# Editing a minibinder against a ubiquitin-like domain-containing protein

The target was a ubiquitin-like domain-containing protein from Alphaproteobacteria.

Target sequence: MAKQTLNVTVTYPAAGKPFQDKDAVPTETLASLKARVLTKFGLNEGEESGNLITYVLFKGKERLEDLSVTLQILAGDAGALSLKLSQQIVQGA

Starting binder sequence: SSSSSSEAEAIIEKLKKKMSPKKIKFIQQQLKEAKGLPKEQQQQHYNKFLQTLNKLKQKAQQQKGGGQNEELIDLIDMLIALMLKVIKKILS

Computed backbone of the complex, before any changes:
């Protein structure tokens, strides 16, 4: 098995503890990571009281729009990747 | 059980360093104001408050200030998450 792994941390202020995966697979997509993170934090996307609630990942101040990118692309030359999860409420219900 | 109220107060104490006294007073009032109302009115009240918090968050995210906005955004996120839990309880 290849030894290329990433140390991934995803923070979510309301969760109290970060998501941590010290052995993340670099070829994993951001979409896959997001799903694992939402499951770990017990979060669900969807409508609630007329608002659409979604979650978005940030790298620093950059909102990550393309969920098909790999973790390796996001980390670049680093062996670690730190992201922040934020809820987004879309009015319009 | 008032654990949500105690958690909100802790968040507000930290927000006092990041917001004007007027905005803090408004937030405190919003958290208290609906308590005696019928459940449907409580839901409408807290949903409006949630939308206000979301607008405050978006404004903080758009500001060009460096890392000093990160703590403000985090605190607003914590309050939004708390309000979503409160709204869920009312709906159930």
């Amino acid at each position: 098995m290849a030894k290329q792994t990433l140390n991934v941390t995803v923070t979510y202020p309301a969760a109290g503890k970060p998501f941590q995966d010290k052995d993340a697979v670099p070829t994993e997509t951001l979409a896959s990571l997001k799903a694992r993170v939402l499951t770990k934090f017990g979060l669900n996307e969807g409508e609630e009281s007329g608002n659409l609630i979604t979650y978005v990942l940030f790298k620093g101040k950059e909102r990550l729009e393309d969920l098909s990118v790999t973790l390796q692309i996001l980390a670049g030359d680093a062996g670690a990747l730190s992201l922040k999860l934020s809820q987004q409420i879309v009015q319009g219900a | 059980s008032s654990s949500s109220s105690s958690e909100a107060e802790a968040i507000i104490e930290k927000l006092k360093k990041k917001m004007s006294p007027k905005k803090i007073k408004f937030i405190q009032q919003q958290l208290k104001e609906a308590k005696g109302l019928p459940k449907e009115q409580q839901q409408q009240h807290y949903n409006k408050f949630l939308q206000t918090l979301n607008k405050l968050k978006q404004k903080a995210q758009q500001q060009k200030g460096g890392g000093q906005n990160e703590e403000l955004i985090d605190l607003i996120d914590m309050l939004i998450a708390l309000m979503l839990k409160v709204i869920k309880k009312i709906l159930s």

All structures and binding effects here were predicted, not measured, and may be mistaken.

1. The first candidate carried arginine in place of Gln51 and lysine in place of Leu91. Relative to the reference (the best design so far, initially the starting binder), these edits were predicted to leave complex formation about the same. Arg51 kept the glutamine's packing against target Gln91 and added a hydrogen bond to target Asn51. Lys91 formed a salt bridge with target Glu48, where leucine had only grazed target Ser49. Such polar contacts may barely repay the cost of displacing water. Neither edit was kept.

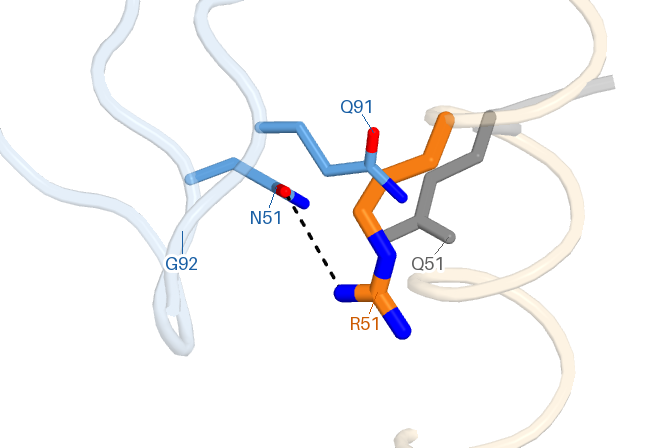
Arginine (orange) in place of binder Gln51 (gray), with target Asn51, Gln91 and Gly92 (blue). These views use one predicted model apiece and draw its polar contacts as dashes; the text goes by what most predictions agree on, which may be fewer bonds.

2. With threonine in place of Met19 and glutamine in place of Gly66, the modelled binder appeared to bind about as tightly as the reference. Both positions lay in loops. Position 19 had no lasting contact with the target before or after, and position 66 merely brushed target Lys61 in either form. The reference stood.

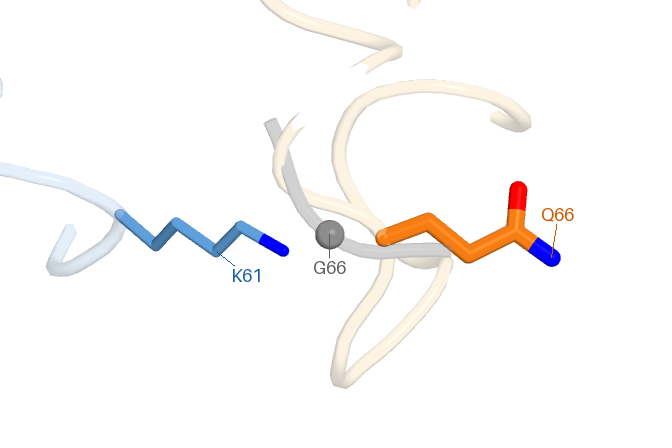
Glutamine in place of binder Gly66, beside target Lys61.

3. With arginine in place of Gln51 as the only edit, the binder was expected to bind about as tightly as before. This helix 3 side chain rested against target Gln91, as glutamine had, and the hydrogen bond to target Asn51 seen in the first candidate did not recur. Extra length and positive charge seemed to offer little, and the edit was dropped.

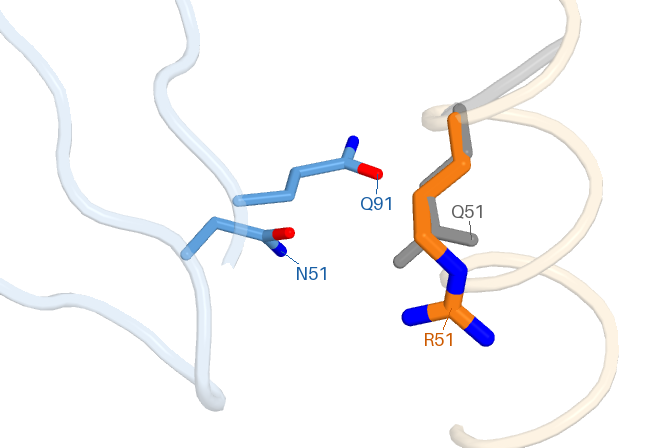
Arginine in place of binder Gln51, with target Asn51 and Gln91.

4. Methionine in place of Gln61, together with arginine in place of Met78, left predicted complex formation essentially unaffected. In helix 3, Met61 gave up the glutamine's glancing contacts with target Phe58 and Gln88. In helix 4, Arg78 lay against target Pro13 as methionine had, perhaps because the hydrocarbon stem of arginine can also cover a proline ring. Neither edit was adopted.

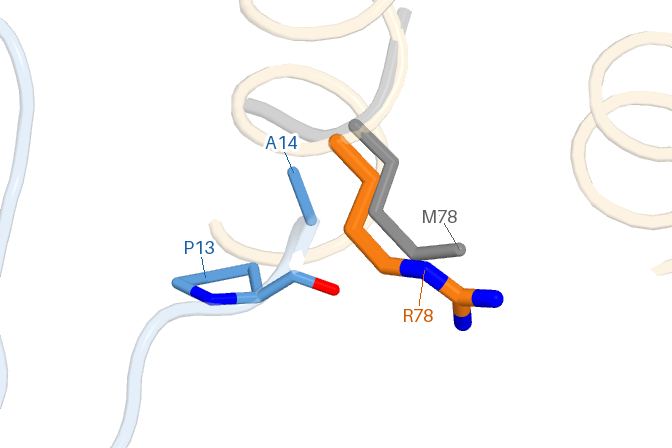
Arginine in place of binder Met78, with target Pro13 and Ala14.

5. With tyrosine in place of Gly65 and tryptophan in place of Ile80, the binder appeared, by computation, to bind far less tightly. Gly65 had occupied a loop without steady target contact, while Ile80 in helix 4 had packed against target Gln87. The candidate could not be placed reliably on the target, so its contacts were unknown. The large indole may have crowded the interface, or the loop may have needed glycine's flexibility. Both edits were discarded.

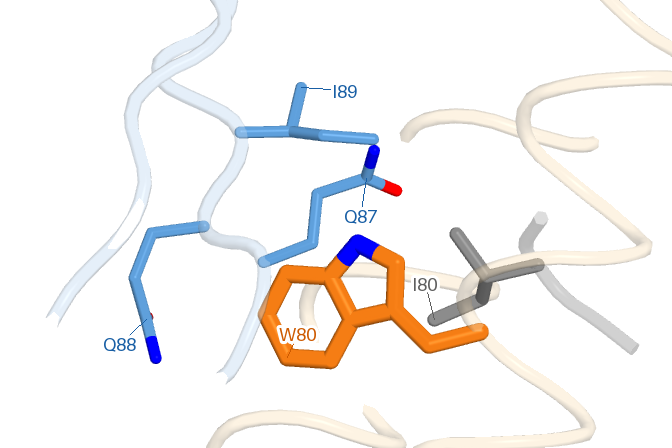
Tryptophan in place of binder Ile80, with target Gln87, Gln88 and Ile89.

6. With glutamine in place of Leu50, the binder was expected to bind less tightly. Leu50 in helix 3 had rested on Ile89, in a strand of the target, and the edited binder had no dependable bound arrangement. A polar amide was probably a poor substitute for leucine against this hydrocarbon side chain. Leucine stayed.

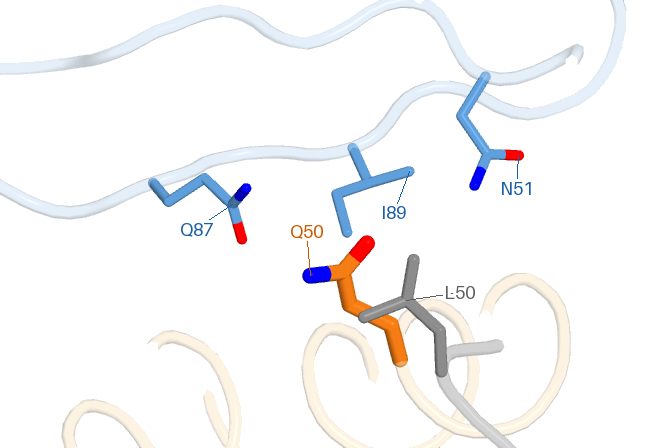
Glutamine in place of binder Leu50, with target Asn51, Gln87 and Ile89.

7. Relative to the reference, methionine in place of both Ala81 and Ile87 was predicted to disfavor complex formation. These helix 4 residues had made only light contact, Ala81 with target Tyr12, Ala14 and Gln87, and Ile87 with target Ser49. The new complex was too uncertain to interpret. Methionine may have overfilled the space around the alanine, but neither edit was tested alone, and both were set aside.

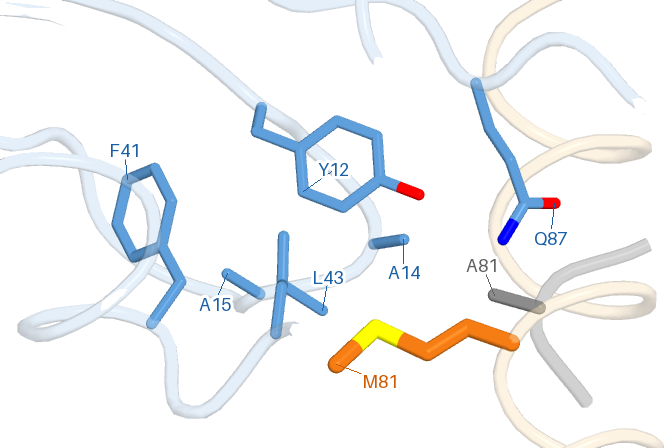
Methionine in place of binder Ala81, with target residues including Tyr12, Ala14 and Gln87.

8. With leucine in place of Lys57 and glutamine in place of Asp77, the modelled binder appeared to bind far more tightly. Lys57 in helix 3 had hydrogen-bonded to target Ser86 and the backbone of target Gln87, whereas leucine only skimmed those residues. In helix 4, Gln77 lost the aspartate's hydrogen bond to target Ser86 but preserved the bond from its own backbone to target Gln87. It also hydrogen-bonded to the backbone of target Leu85 and packed against target Pro13, Ser86 and Gln87, while binder Gln61 became a hydrogen-bond partner for Ser86. Neutral side chains may have been easier to bury against this strand, and glutamine, unlike aspartate, can donate a side-chain hydrogen bond. The credit belonged to the pair, and this candidate became the reference.

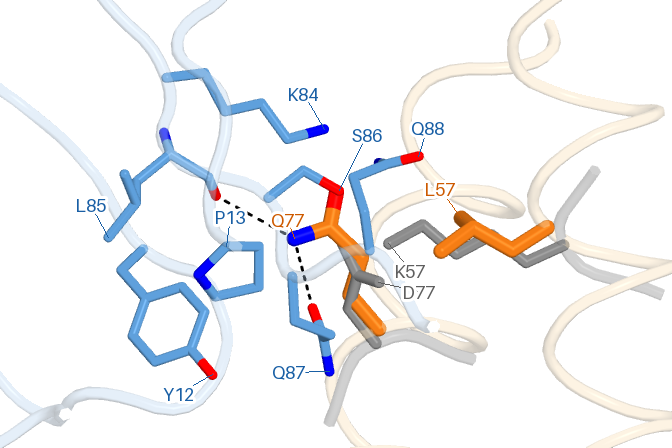
Glutamine in place of binder Asp77 and leucine in place of Lys57, with target residues including Pro13, Leu85, Ser86 and Gln87.

9. With alanine in place of Asn47, the binder was expected to bind more tightly than the new reference. The asparagine, in helix 3, had hydrogen-bonded to target Asn51 and the backbone of target Ser49. Alanine bonded to Asn51 through its own backbone instead. Meanwhile binder Gln43 gained a hydrogen bond to target Ser49, and binder Ile87 settled against target Glu48. A small, helix-favoring residue plausibly allowed a closer fit. The edit was carried forward.

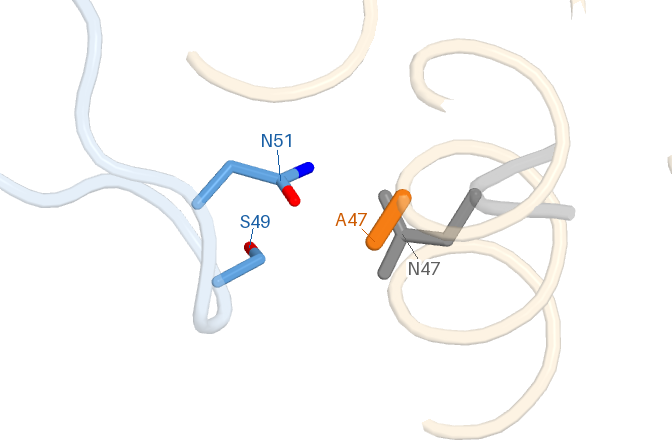
Alanine in place of binder Asn47, with target Ser49 and Asn51.

10. Phenylalanine in place of Leu50, combined with leucine in place of Ile73, was computed to disfavor complex formation strongly. Leu50 had packed against target Ile89, while Ile73 in helix 4 had scarcely reached target Lys84. No trustworthy placement emerged for the candidate. A rigid aromatic ring may have fitted poorly beside Ile89 despite being hydrophobic, although an effect of Leu73 could not be excluded. The reference was retained.

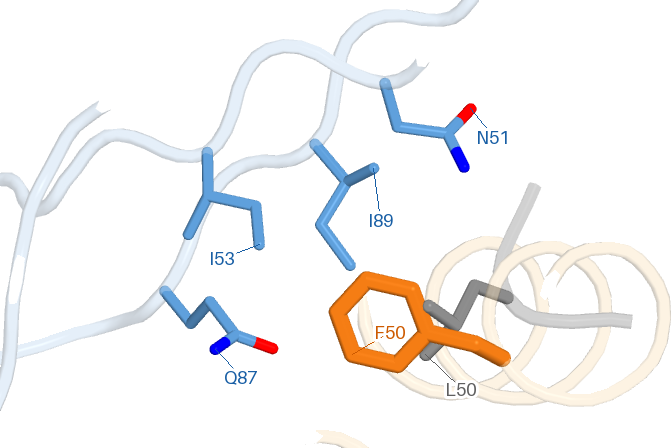
Phenylalanine in place of binder Leu50, with target Asn51, Ile53, Gln87 and Ile89.

11. With methionine in place of Ile80, the binder appeared in the prediction to bind about as tightly as the reference. Either side chain packed against target Gln87, but the surroundings shifted. Binder Gln58 and Gln61 gained hydrogen bonds to target Gln88, binder Gln77 exchanged its bonds to target Leu85 and Gln87 for bonding to Ser86, and binder Gln51 lost its packing on target Gln91. Gains and losses seemingly balanced, and isoleucine stayed.

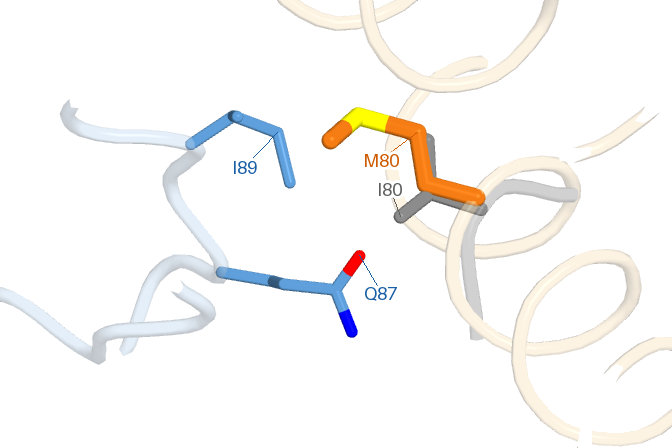
Methionine in place of binder Ile80, with target Gln87 and Ile89.

12. With valine in place of Ile12 and glutamate in place of Gly67, the binder was expected to bind more tightly. Neither position 12 in helix 1 nor position 67 in helix 4 made persistent contact with the target, before or after, so the contacts did not explain the gain. An effect on the binder's own fold was possible, since glutamate favors a helix more than glycine does. Both edits entered the reference.

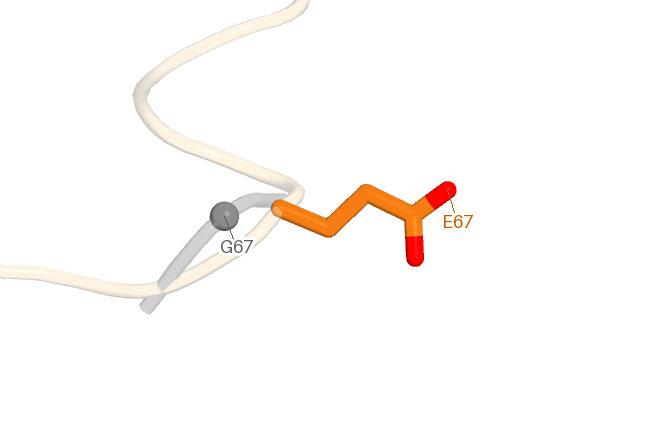
Glutamate in place of binder Gly67, with no target residue near enough to be shown.

13. Relative to that reference, methionine in place of Gln51 seemed to leave modelled complex formation much the same. Gln51, which by now hydrogen-bonded to target Asn51, gave way to a side chain that lay against target Asn51, Val90 and Gln91. Trading a polar contact for broader packing was apparently an even exchange, and the edit was not kept.

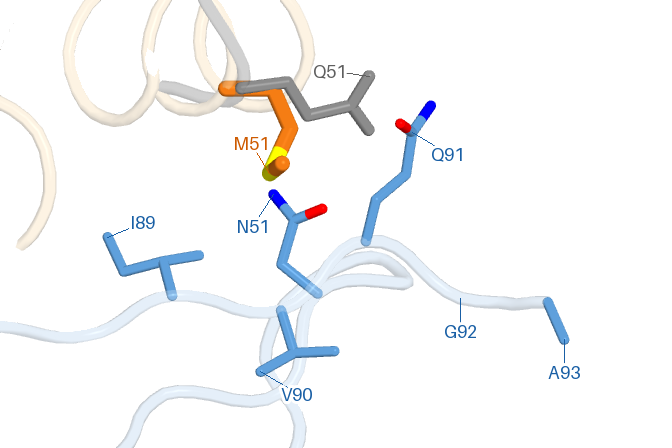
Methionine in place of binder Gln51, with target residues including Asn51, Val90 and Gln91.

14. With glutamate in place of Gln43 and glutamine in place of Leu50, the modelled binder appeared to bind less tightly. Glu43 in helix 3 kept the hydrogen bond to target Ser49 and added packing there, while Gln50 still lay on target Ile89. Binder Gln51 and Leu84 gained packing against target Asn51 and Glu48, respectively. Binder Gln77, however, bonded to target Ser86 and lost its hold on Leu85 and Gln87. The result agreed with the sixth candidate in suggesting that Ile89 preferred a nonpolar partner, though Glu43 may have contributed. Both edits were dropped.

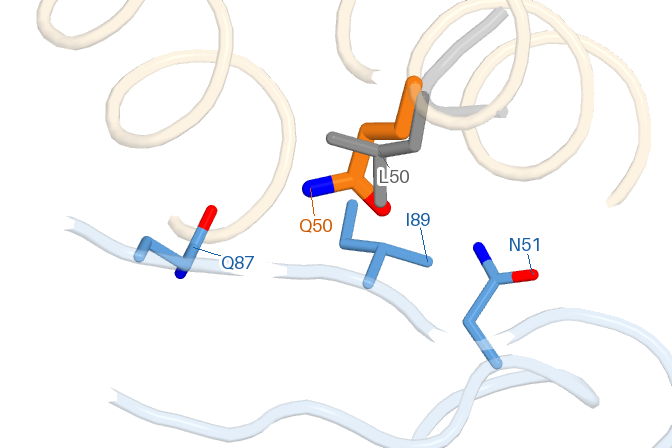
Glutamine in place of binder Leu50, near target Asn51, Gln87 and Ile89.

15. With glutamine in place of Leu50 and arginine in place of Gln51, the binder was expected to bind less tightly. Gln50 remained against target Ile89 and added a hydrogen bond to target Asn51. Arg51 kept its predecessor's bond to Asn51 and packed against that residue and target Gln91. Binder Ile80 and Leu84 picked up target Ile89 and Glu48, respectively, while binder Gln77 again left target Leu85 and Gln87 for Ser86. Because Arg51 alone had been neutral earlier, the loss of leucine was the likelier cause, and the added contacts did not compensate. The reference stood.

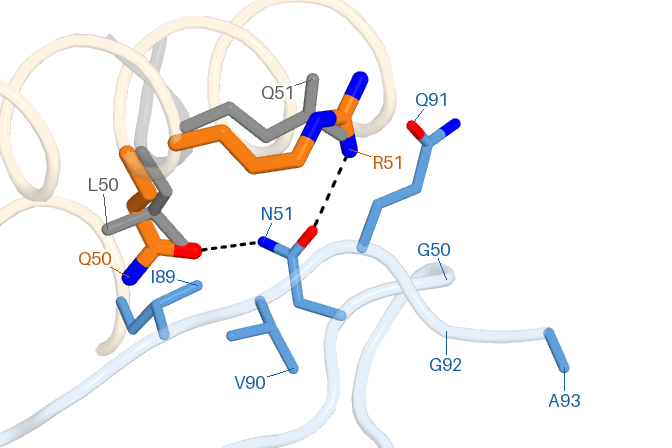
Arginine in place of binder Gln51 and glutamine in place of Leu50, with target residues including Asn51, Ile89 and Gln91.

16. Leucine in place of Met83 and lysine in place of Leu91, both in helix 4, were predicted to leave complex formation largely unaffected. Position 83 had no stable target contact in either form. Lys91 turned a faint contact with target Glu48 into a salt bridge, which, as in the first candidate, brought no evident benefit, perhaps because water competed for the charges. Neither edit was retained.

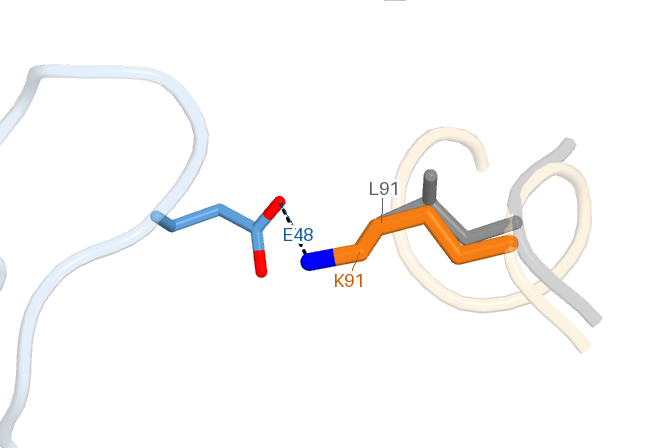
Lysine in place of binder Leu91, with target Glu48.

17. With proline in place of Leu84, the binder appeared, as computed, to bind far less tightly. Leu84 had packed against target Ile53, and the candidate's position on the target could not be established with confidence. Proline lacks both leucine's reach and the backbone hydrogen that a helix uses for bonding, so it probably weakened the hydrophobic contact and distorted helix 4. The edit was rejected.

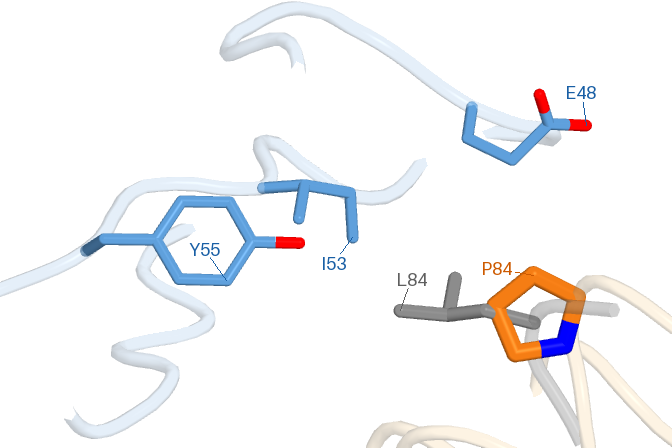
Proline in place of binder Leu84, overlaid on the reference's pose, with target Glu48, Ile53 and Tyr55.

The best design was the twelfth candidate, which was predicted to bind far more tightly than the starting binder. It carried valine in place of Ile12, alanine in place of Asn47, leucine in place of Lys57, glutamate in place of Gly67 and glutamine in place of Asp77.

Final binder sequence: SSSSSSEAEAIVEKLKKKMSPKKIKFIQQQLKEAKGLPKEQQQQHYAKFLQTLNKLLQKAQQQKGGEQNEELIDLIQMLIALMLKVIKKILS

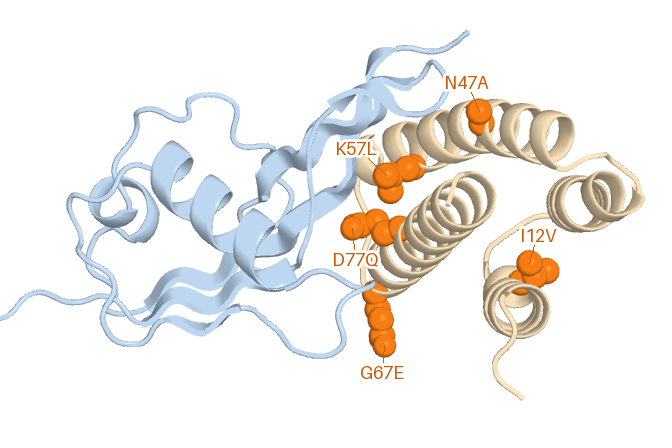
The whole final complex, with the target in pale blue, the binder in pale orange and the side chains that differ from the start as orange spheres.

The predictions favored a binder that laid helices 3 and 4 against the target's strands and the loop around its Pro13. Aliphatic side chains supplied the nonpolar contacts, with binder Leu50 on target Ile89, Leu84 on target Ile53, Ile80 on target Gln87 and Met78 on target Pro13. Near target Leu85 to Gln87, the largest predicted gain came from the neutral pairing of binder Leu57 and Gln77. A small alanine was favored at binder position 47, as was the combination of Val12 and Glu67 away from the interface. Polar residues completed the modelled site: binder Gln43 bonded to target Ser49, Asn54 to the backbone of target Ile89 and Gln61 to target Arg63 and Ser86, while binder Asp74 formed a salt bridge with target Lys84. Asn54 and Asp74 were never varied, so their importance remained untested.

The predictions disfavored glutamine at binder position 50 and proline at 84. They also argued against bulkier residues at 50, 80 and 81, although phenylalanine, tryptophan and methionine, respectively, were each tried there only beside another edit, and flexible methionine was tolerated at 80. Extra contacts from position 51 and a salt bridge from position 91 brought no predicted advantage. The target appeared to reward a suitable size and polarity at the central positions more than the simple addition of contacts.